Student: One cysteine stands out on this target, a protein-tyrosine phosphatase from the nematode family Panagrolaimidae. It sits on a helix beside a proline and a valine, with arginines and lysines all around. What would a small binder need in order to hold on there? These are the two chains.
Target: MKRKRAAAAAGTSRVSANERTKRQSSKSKSKAATNEDDGTQIETPVNKKNSTARKTMSKQGRPTSSGGSACGAVNKEDAYNAALRAFALATGELGVPQLCREFAEMRARDMANIPPKTAFDANPEKNRYRDVYCIDESRISLTWPPGNPNEYVHANYVPIRGEKRFICTQGPTEKTGDDFWRLVWQEKAKAIVMLCNVIEQGKPKCLQYWPETVGEKFTLPCGLVVTTIDSNEVEKQLVLTKLELAVGKDTYVCMHYLWKNWPDRGVPENFMGCFRLLTKIKPYSPVVVHCSAGIGRTGTVIGIEAAQAHLMAGEKPVIADIVTELRKHRHGSVQTDIQYAYIHRVLIGFAENRKLIKREEVAQFFVDYDTLLKARGCL
Starting binder: MPWIRREGNRIYFRDARGEEYEVDANDKSPEGREKRLQAEFVQLALEAGDLYYYDDDDGDYYYYELRR

The predicted pose of the binder on its target:
Amino acid sequence: MKRKRAAAAAGTSRVSANERTKRQSSKSKSKAATNEDDGTQIETPVNKKNSTARKTMSKQGRPTSSGGSACGAVNKEDAYNAALRAFALATGELGVPQLCREFAEMRARDMANIPPKTAFDANPEKNRYRDVYCIDESRISLTWPPGNPNEYVHANYVPIRGEKRFICTQGPTEKTGDDFWRLVWQEKAKAIVMLCNVIEQGKPKCLQYWPETVGEKFTLPCGLVVTTIDSNEVEKQLVLTKLELAVGKDTYVCMHYLWKNWPDRGVPENFMGCFRLLTKIKPYSPVVVHCSAGIGRTGTVIGIEAAQAHLMAGEKPVIADIVTELRKHRHGSVQTDIQYAYIHRVLIGFAENRKLIKREEVAQFFVDYDTLLKARGCL
Amino acid sequence: MPWIRREGNRIYFRDARGEEYEVDANDKSPEGREKRLQAEFVQLALEAGDLYYYDDDDGDYYYYELRR
Repeated sequence: MKRKRAAAAAGTSRVSANERTKRQSSKSKSKAATNEDDGTQIETPVNKKNSTARKTMSKQGRPTSSGGSACGAVNKEDAYNAALRAFALATGELGVPQLCREFAEMRARDMANIPPKTAFDANPEKNRYRDVYCIDESRISLTWPPGNPNEYVHANYVPIRGEKRFICTQGPTEKTGDDFWRLVWQEKAKAIVMLCNVIEQGKPKCLQYWPETVGEKFTLPCGLVVTTIDSNEVEKQLVLTKLELAVGKDTYVCMHYLWKNWPDRGVPENFMGCFRLLTKIKPYSPVVVHCSAGIGRTGTVIGIEAAQAHLMAGEKPVIADIVTELRKHRHGSVQTDIQYAYIHRVLIGFAENRKLIKREEVAQFFVDYDTLLKARGCL
Repeated sequence: MPWIRREGNRIYFRDARGEEYEVDANDKSPEGREKRLQAEFVQLALEAGDLYYYDDDDGDYYYYELRR
């Protein structure tokens, strides 16, 4: 039964697992469904027709009654809400065991069908994990600064609905810190989302690649100067650090979001925090997203944005199809069945928060989701 | 490491935390249903050949093969 190293997106420790379980239980008991937040409003479609119709119809007396017939189709807000409600009910009907089976099938296909990865194979010292691939078709080739022959970085473009949106990468290593910053500068990334800590359970998971202290700067071999100009915990366990990036006179500010509380073994208890984070980063493109390996926690967050993009288009998301599409660009995205189930649970939680469902309509799903967490040692 | 076995109407299993359980497959209580479902999730992970991570002092990770 002896095996090789695996991706470390969900590191494990027997001692830390016990303490993490106790903390999760305490938080669950004392703050069910609520965490400290900064009041960020989650962006959803607003029914502008109803708002405009009230303003413009004051002279005409009787407004359009069931005038929904004039709209033939569901307006954007109604389409969003209907799609999200339909998703929640369909997921509740499908059930958690079937989610696990769907995930296992997707994982088996990926393991059987690895796309070309010649640049990954040529640069073993630049890859954090031997079995977390950077595939050739979507990889980013470094061209800045001009004349530097080192073109490899462990990173992939991941579009959402055909549009440039994310760059998925590993947590930088001591050997790849300069490559990471070359990537950020070249791509003009306005935000970085970090979903792991530098140290987890006493193990290194990512380089401390940015200055922690306000006013501190890093001068990189590539010629980039990174200065921390502000750092605040903007939401419980979410740290925003504003980084000034400079090459000579050329400067811009990059937002660094550190999500500190994604458990090593499992998923967050907070079901709204990911939506608030995605709203905060919406103005920025591209966004660099990483954890330790750059597929598990990273794939989960990106999967949630992809689902939101489908909802914004009035479409019921099909998470299996979303993850299959993500995996074409970042191989192995969404690393565990718990993470796959978590995407569904987050969307159901949002449907409940918007009052599009009542908990009793999907009660068995909530119970079975918690049972899955227990079976995986996460609750 | 997780495992599961069945003997008549009894289901015995060990979860990912190393905790061991016994459940009567005919126990229709909410607690009995929950344990049967936990057993099903252990079975599904074993059938899928899921990675079972643990970190030793060297930082190595281990996999468990699916048992038939």

Tutor: Let's take the edits one at a time, each tried on the best design so far. Keep in mind that every structure and every binding effect here is a computer prediction, not a measurement.

Student: Then step one is Asp50→Gln, in the loop just after the binder's long helix. Asp50 forms a salt bridge with the target's Arg107 but sits close to the target's Asp337, another acid. Is binding lost with this edit?

Tutor: No, it's predicted to be preserved, about level with the start, so the starting design stays the best. Gln50 packs on Arg107 and hydrogen-bonds to it. Perhaps losing the salt bridge offsets the relief of no longer facing Asp337 with a like charge.

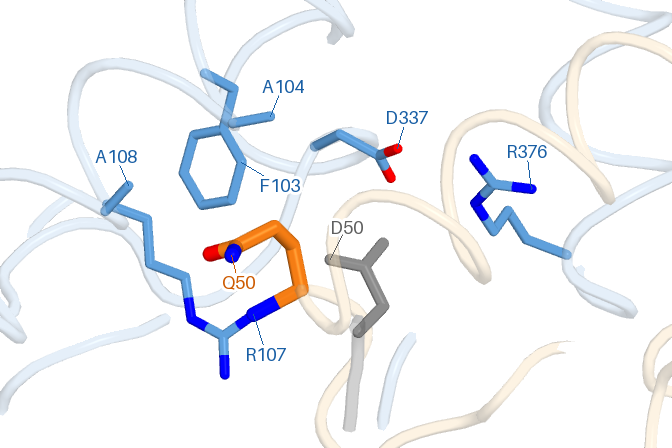
Close-up of Asp50→Gln, with the old side chain in gray, the new one in orange and target residues including Arg107 and Asp337 in blue. Only one of the repeated predictions is pictured each time, with dashes for its possible hydrogen bonds; a bond that most other predictions lack is treated as absent in the text.

Student: Back to Asp50, then. The next step pairs Leu44→Ile/Leu51→Pro. Leu44, on the helix, packs on the target's Arg101, while Leu51, in the loop, has no steady contact. Does the pair leave binding affinity intact?

Tutor: No, the predicted affinity actually increases, and both edits are carried forward. Ile44 now reaches Pro97 and Cys100 as well as Arg101, whereas Pro51 only grazes Arg107. The binder also settles a little differently, and its Asp56 gains a salt bridge with the target's Lys203. Greasy contact around Cys100 may help, but the edits came together, so neither can claim the gain.

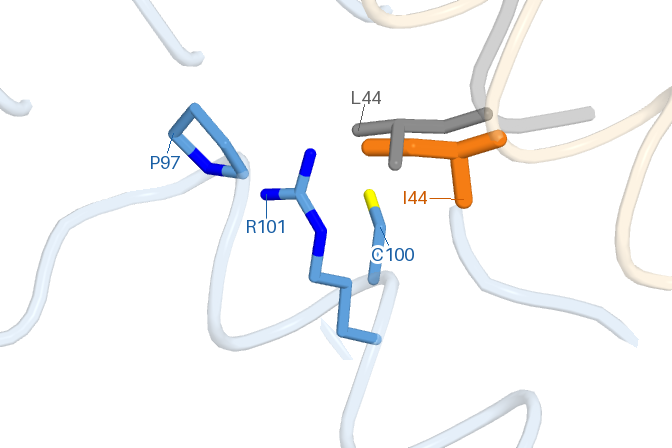
Close-up of Leu44→Ile beside the target's Pro97, Cys100 and Arg101.

Student: Now Leu37→Tyr, on the same helix. Leu37 packs on the target's Pro97, Asp368 and Thr371. Is the larger aromatic tolerated without loss of affinity?

Tutor: No, a large loss of affinity is predicted, so Leu37 stays. Tyr37 still packs on Pro97 and Asp368 but loses Thr371. The pose moves, and Asp56 loses its packing on Lys203 and its salt bridge with Lys205. Tyrosine is probably too bulky for this spot.

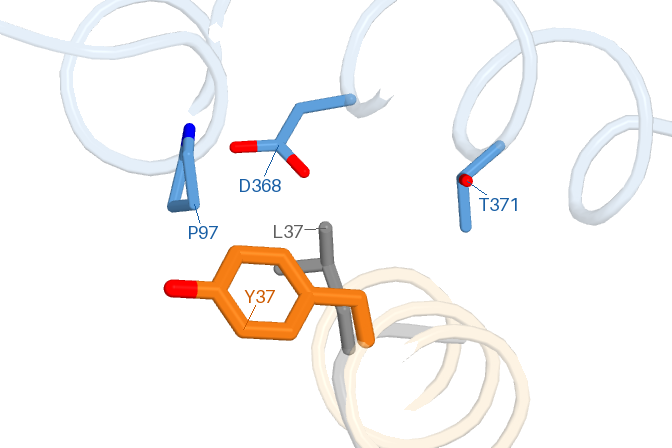
Close-up of Leu37→Tyr beside the target's Pro97, Asp368 and Thr371.

Student: Asp50→Gln comes round again, this time with Ile44 and Pro51 in place. Asp50 still pairs with Arg107 and still sits near Asp337. Does the edit compromise binding relative to the best design so far?

Tutor: No, this time it's a predicted improvement, and Gln50 is kept. It packs on Arg107 and hydrogen-bonds to Asp337, and the backbone of the binder's Ala48 gains a hydrogen bond to Arg107. A neutral, polar side chain can probably partner the acid that aspartate would repel. That hydrogen bond to Asp337 was absent the first time, so the surroundings seem to matter.

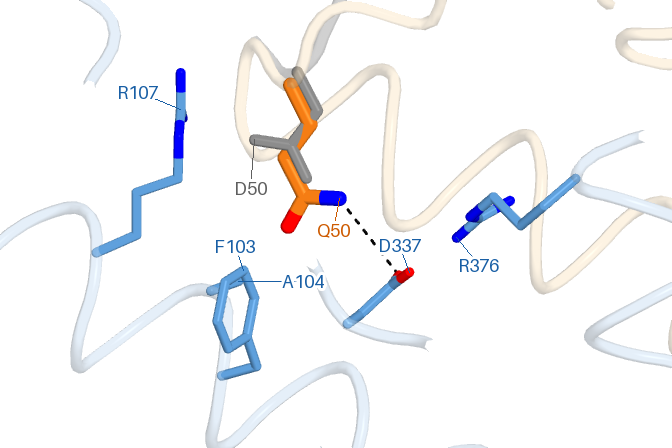
Close-up of Asp50→Gln in the later design, with the target's Arg107 and Asp337.

Student: Ala48 is near the end of the helix, and its backbone holds Arg107. Is the Ala48→Leu variant predicted to bind more strongly?

Tutor: No, it appears to bind far more weakly, so Ala48 remains. Leu48 does pack on the target's Arg101 and Ala104, but the backbone hydrogen bond to Arg107 goes, as does Gln50's to Asp337. The extra bulk likely pushes the binder out of place, costing more than the new packing returns.

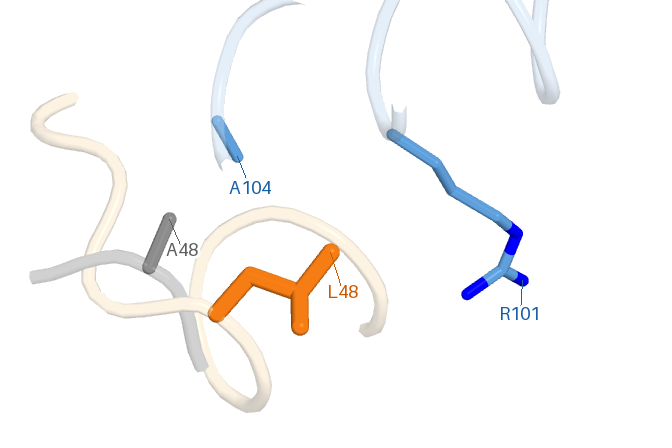
Close-up of Ala48→Leu beside the target's Arg101 and Ala104.

Student: At the start of the helix, Arg33 packs on the target's Gln364 and makes a salt bridge with Asp368. Is binding lost with Arg33→Met?

Tutor: Yes, the predicted decline is large, and Arg33 is retained. Met33 makes no steady contact with the target, and Ala48's hydrogen bond to Arg107 disappears too. An uncharged side chain can't answer Asp368, which is the likeliest reason.

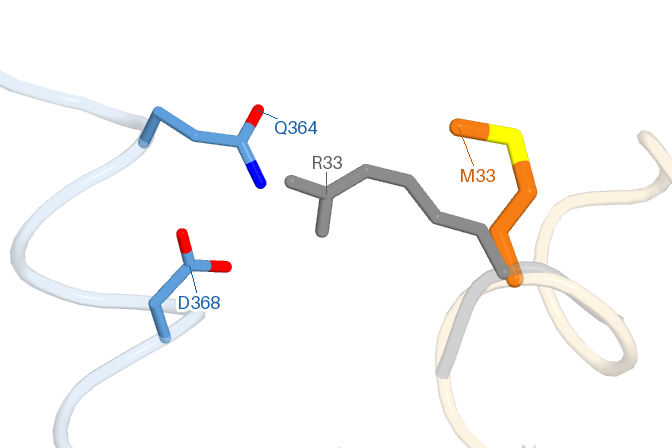
Close-up of Arg33→Met beside the target's Gln364 and Asp368.

Student: The next step is Arg17→His/Tyr63→Glu. Arg17, in a loop, packs on the target's Gly377 and Leu379 and hydrogen-bonds to the backbone of Leu379. Tyr63, on a strand, packs on the target's Arg3. Does this pair leave affinity intact?

Tutor: No, predicted affinity drops, and neither edit is kept. His17 keeps the hydrogen bond and Gly377 but loses its packing on Leu379. Glu63 loses Arg3 and merely brushes the target's Gln335. Histidine's shorter reach may contribute, though the pair can't be untangled.

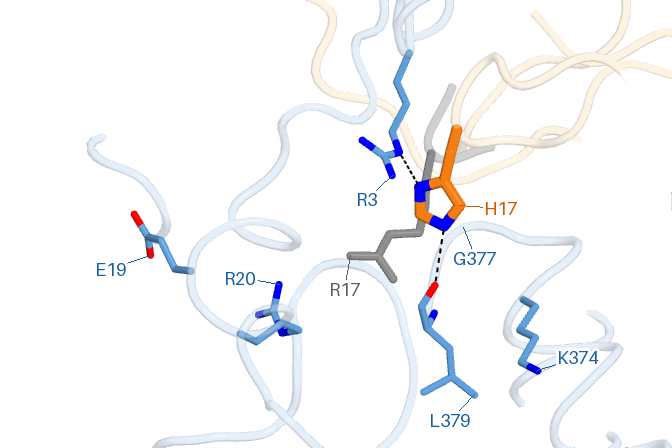
Close-up of Arg17→His beside the target's Gly377 and Leu379.

Student: Arg17 changes again in Arg17→Phe/Glu40→Gln. Glu40, on the helix, packs on Pro97 and makes a salt bridge with Arg101. Are these two tolerated without loss of affinity?

Tutor: No, some affinity is predicted to be lost, so Arg17 and Glu40 both stay. Phe17 touches only Gly377, with no hydrogen bond. Gln40 still packs on Pro97 but gives up the salt bridge. Each edit removes a polar or charged link, a plausible cause, but their shares are unknown.

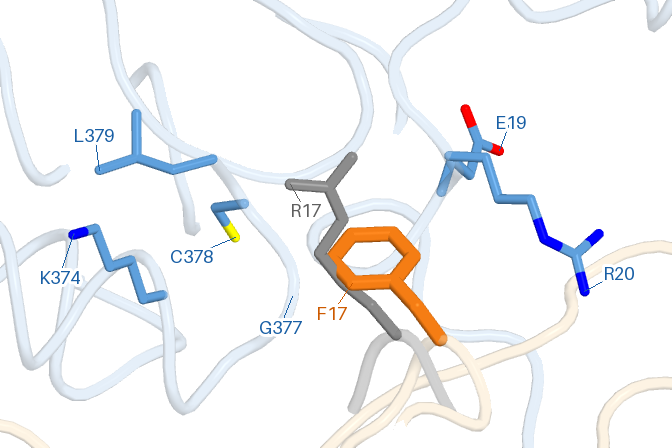
Close-up of Arg17→Phe beside the target's Gly377 and Leu379.

Student: What about Phe41→Met, mid-helix? Phe41 packs on the target's Val96, Pro97, Cys100, Thr371, Leu372 and Ala375, and its backbone hydrogen-bonds to Arg376. Does the edit compromise binding relative to the best design so far?

Tutor: Yes, and severely, by the prediction, so Phe41 stays. Met41 keeps the backbone hydrogen bond but loses Cys100 and Ala375. New hydrogen bonds from the binder's Tyr64 don't make up for it. A slimmer side chain without a ring probably fills this greasy pocket less well.

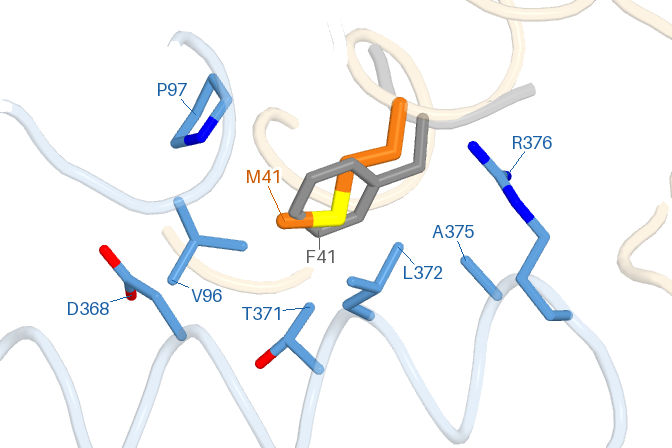
Close-up of Phe41→Met among the target's Val96, Pro97, Thr371, Leu372 and Ala375.

Student: Asp15 is on a strand and only skims the target's Lys374 and Ala375. Is the Asp15→Asn variant predicted to bind more strongly?

Tutor: Yes, it appears to bind more strongly, and Asn15 is carried forward. It now packs on Ala375. That one contact hardly explains the gain, since an acid near a lysine would normally seem welcome.

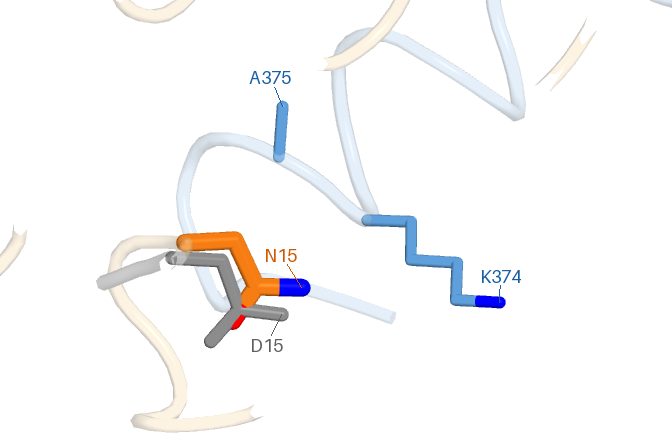
Close-up of Asp15→Asn beside the target's Lys374 and Ala375.

Student: With Asn15 in place, the next step is Gln38→Val/Tyr61→Trp. Gln38, on the helix, packs on Thr371, Lys374 and Ala375. Tyr61, on a strand, hydrogen-bonds to the target's Asp131. Is binding lost?

Tutor: Yes, a large decline is predicted, and both edits are dropped. Val38 keeps only Ala375, and Trp61 skims several residues without the hydrogen bond. Asn15 and the neighbouring Ala16 also let go of Ala375. Valine may be too short here, but the two edits are confounded.

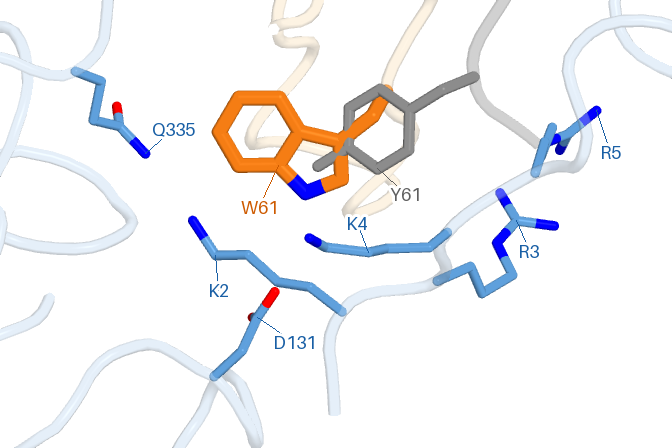
Close-up of Tyr61→Trp near the target's Lys2, Arg3, Arg5, Asp131 and Gln335.

Student: Then try position 38 alone, with Gln38→Trp, where glutamine packs on those same three residues. Does this leave affinity intact?

Tutor: No, predicted affinity drops sharply, so Gln38 stays. Trp38 holds Thr371 and Lys374 but loses Ala375, and once more Asn15 and Ala16 lose their contacts with it. Tryptophan is probably too big to leave room for them.

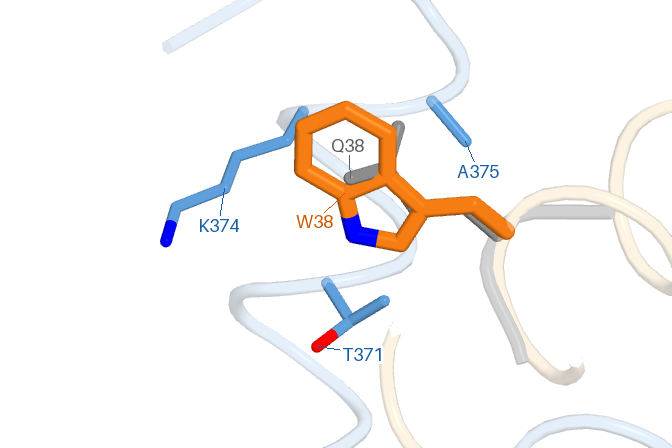
Close-up of Gln38→Trp beside the target's Thr371, Lys374 and Ala375.

Student: Tyr21, on another strand, hydrogen-bonds to Lys374. Is Tyr21→Met tolerated without loss of affinity?

Tutor: Yes, it's tolerated, with predicted affinity about unchanged, though with no gain the best design so far keeps Tyr21. Met21 has no steady contact, and the binder's Asp60 loses its salt bridge with the target's Lys2. Arg17 does regain packing on Leu379. The hydrogen bond to Lys374 probably contributes little.

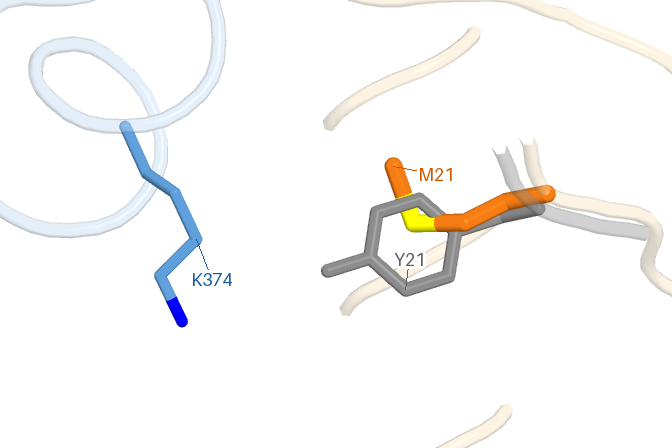
Close-up of Tyr21→Met beside the target's Lys374.

Student: Next is Asn15→Tyr/Ala16→Met. Asn15 packs on Ala375, while Ala16 pairs with it backbone to backbone and packs on Arg376. Does this double edit compromise binding relative to the best design so far?

Tutor: Yes, by a wide margin in the prediction, and neither edit is kept. Tyr15 packs on Lys374 and Ala375, but Met16 touches only Gly377, and the backbone pairing is gone. Gln38 also loses Lys374 and Ala375. Added bulk likely disturbs this close-fitting edge, though the two edits can't be separated.

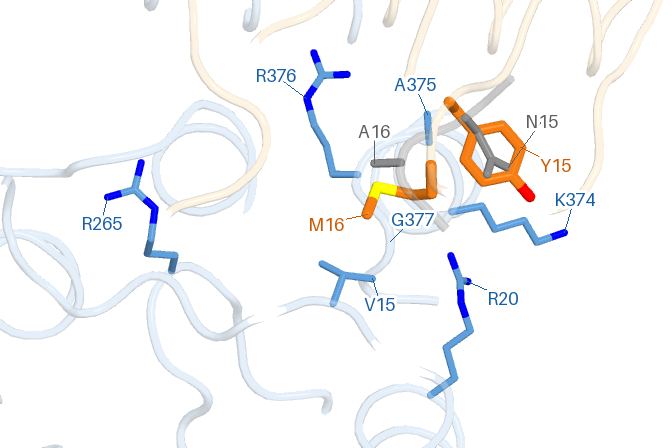
Close-up of Asn15→Tyr/Ala16→Met beside the target's Lys374, Ala375, Arg376 and Gly377.

Student: So where does that leave us?

Tutor: The overall best carries Asp15→Asn, Leu44→Ile, Asp50→Gln and Leu51→Pro, and it is predicted to bind far better than the start.
Final binder: MPWIRREGNRIYFRNARGEEYEVDANDKSPEGREKRLQAEFVQIALEAGQPYYYDDDDGDYYYYELRR

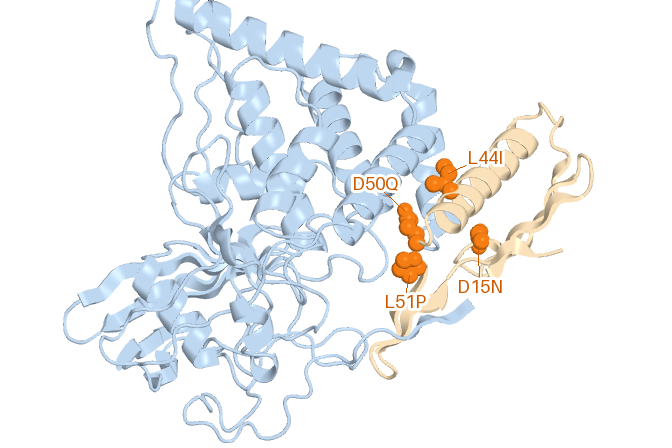
The whole final complex, with the target in pale blue, the binder in pale orange and the side chains that differ from the start as orange spheres.

Student: What does this target want from a binder, then?

Tutor: The predictions favor a helix with a greasy face and charged flanks. Phenylalanine at 41 fills the pocket around Cys100, where methionine falls short. Leucine suits 37 better than tyrosine, and isoleucine at 44 looks favorable, though it was only tested alongside Pro51. Arginine at 33 answers Asp368, and Glu40 pairs with Arg101, though its own worth was never isolated.

Where the binder runs close to the target, size matters most. Position 48 favors alanine over leucine, and 38 favors glutamine over tryptophan and probably over valine. Asparagine at 15 beats aspartate, while small residues at 15 and 16 together beat a bulky pair. Near Asp337, a neutral glutamine at 50 does as well as an acid or better, depending on its surroundings. Arg17 is worth keeping, with some doubt, since both replacements came with a second edit, whereas Tyr21 looks free to change.

What to avoid, then, is bulk along the close-fitting edge, an acid facing Asp337, and the loss of the positive charge that meets Asp368.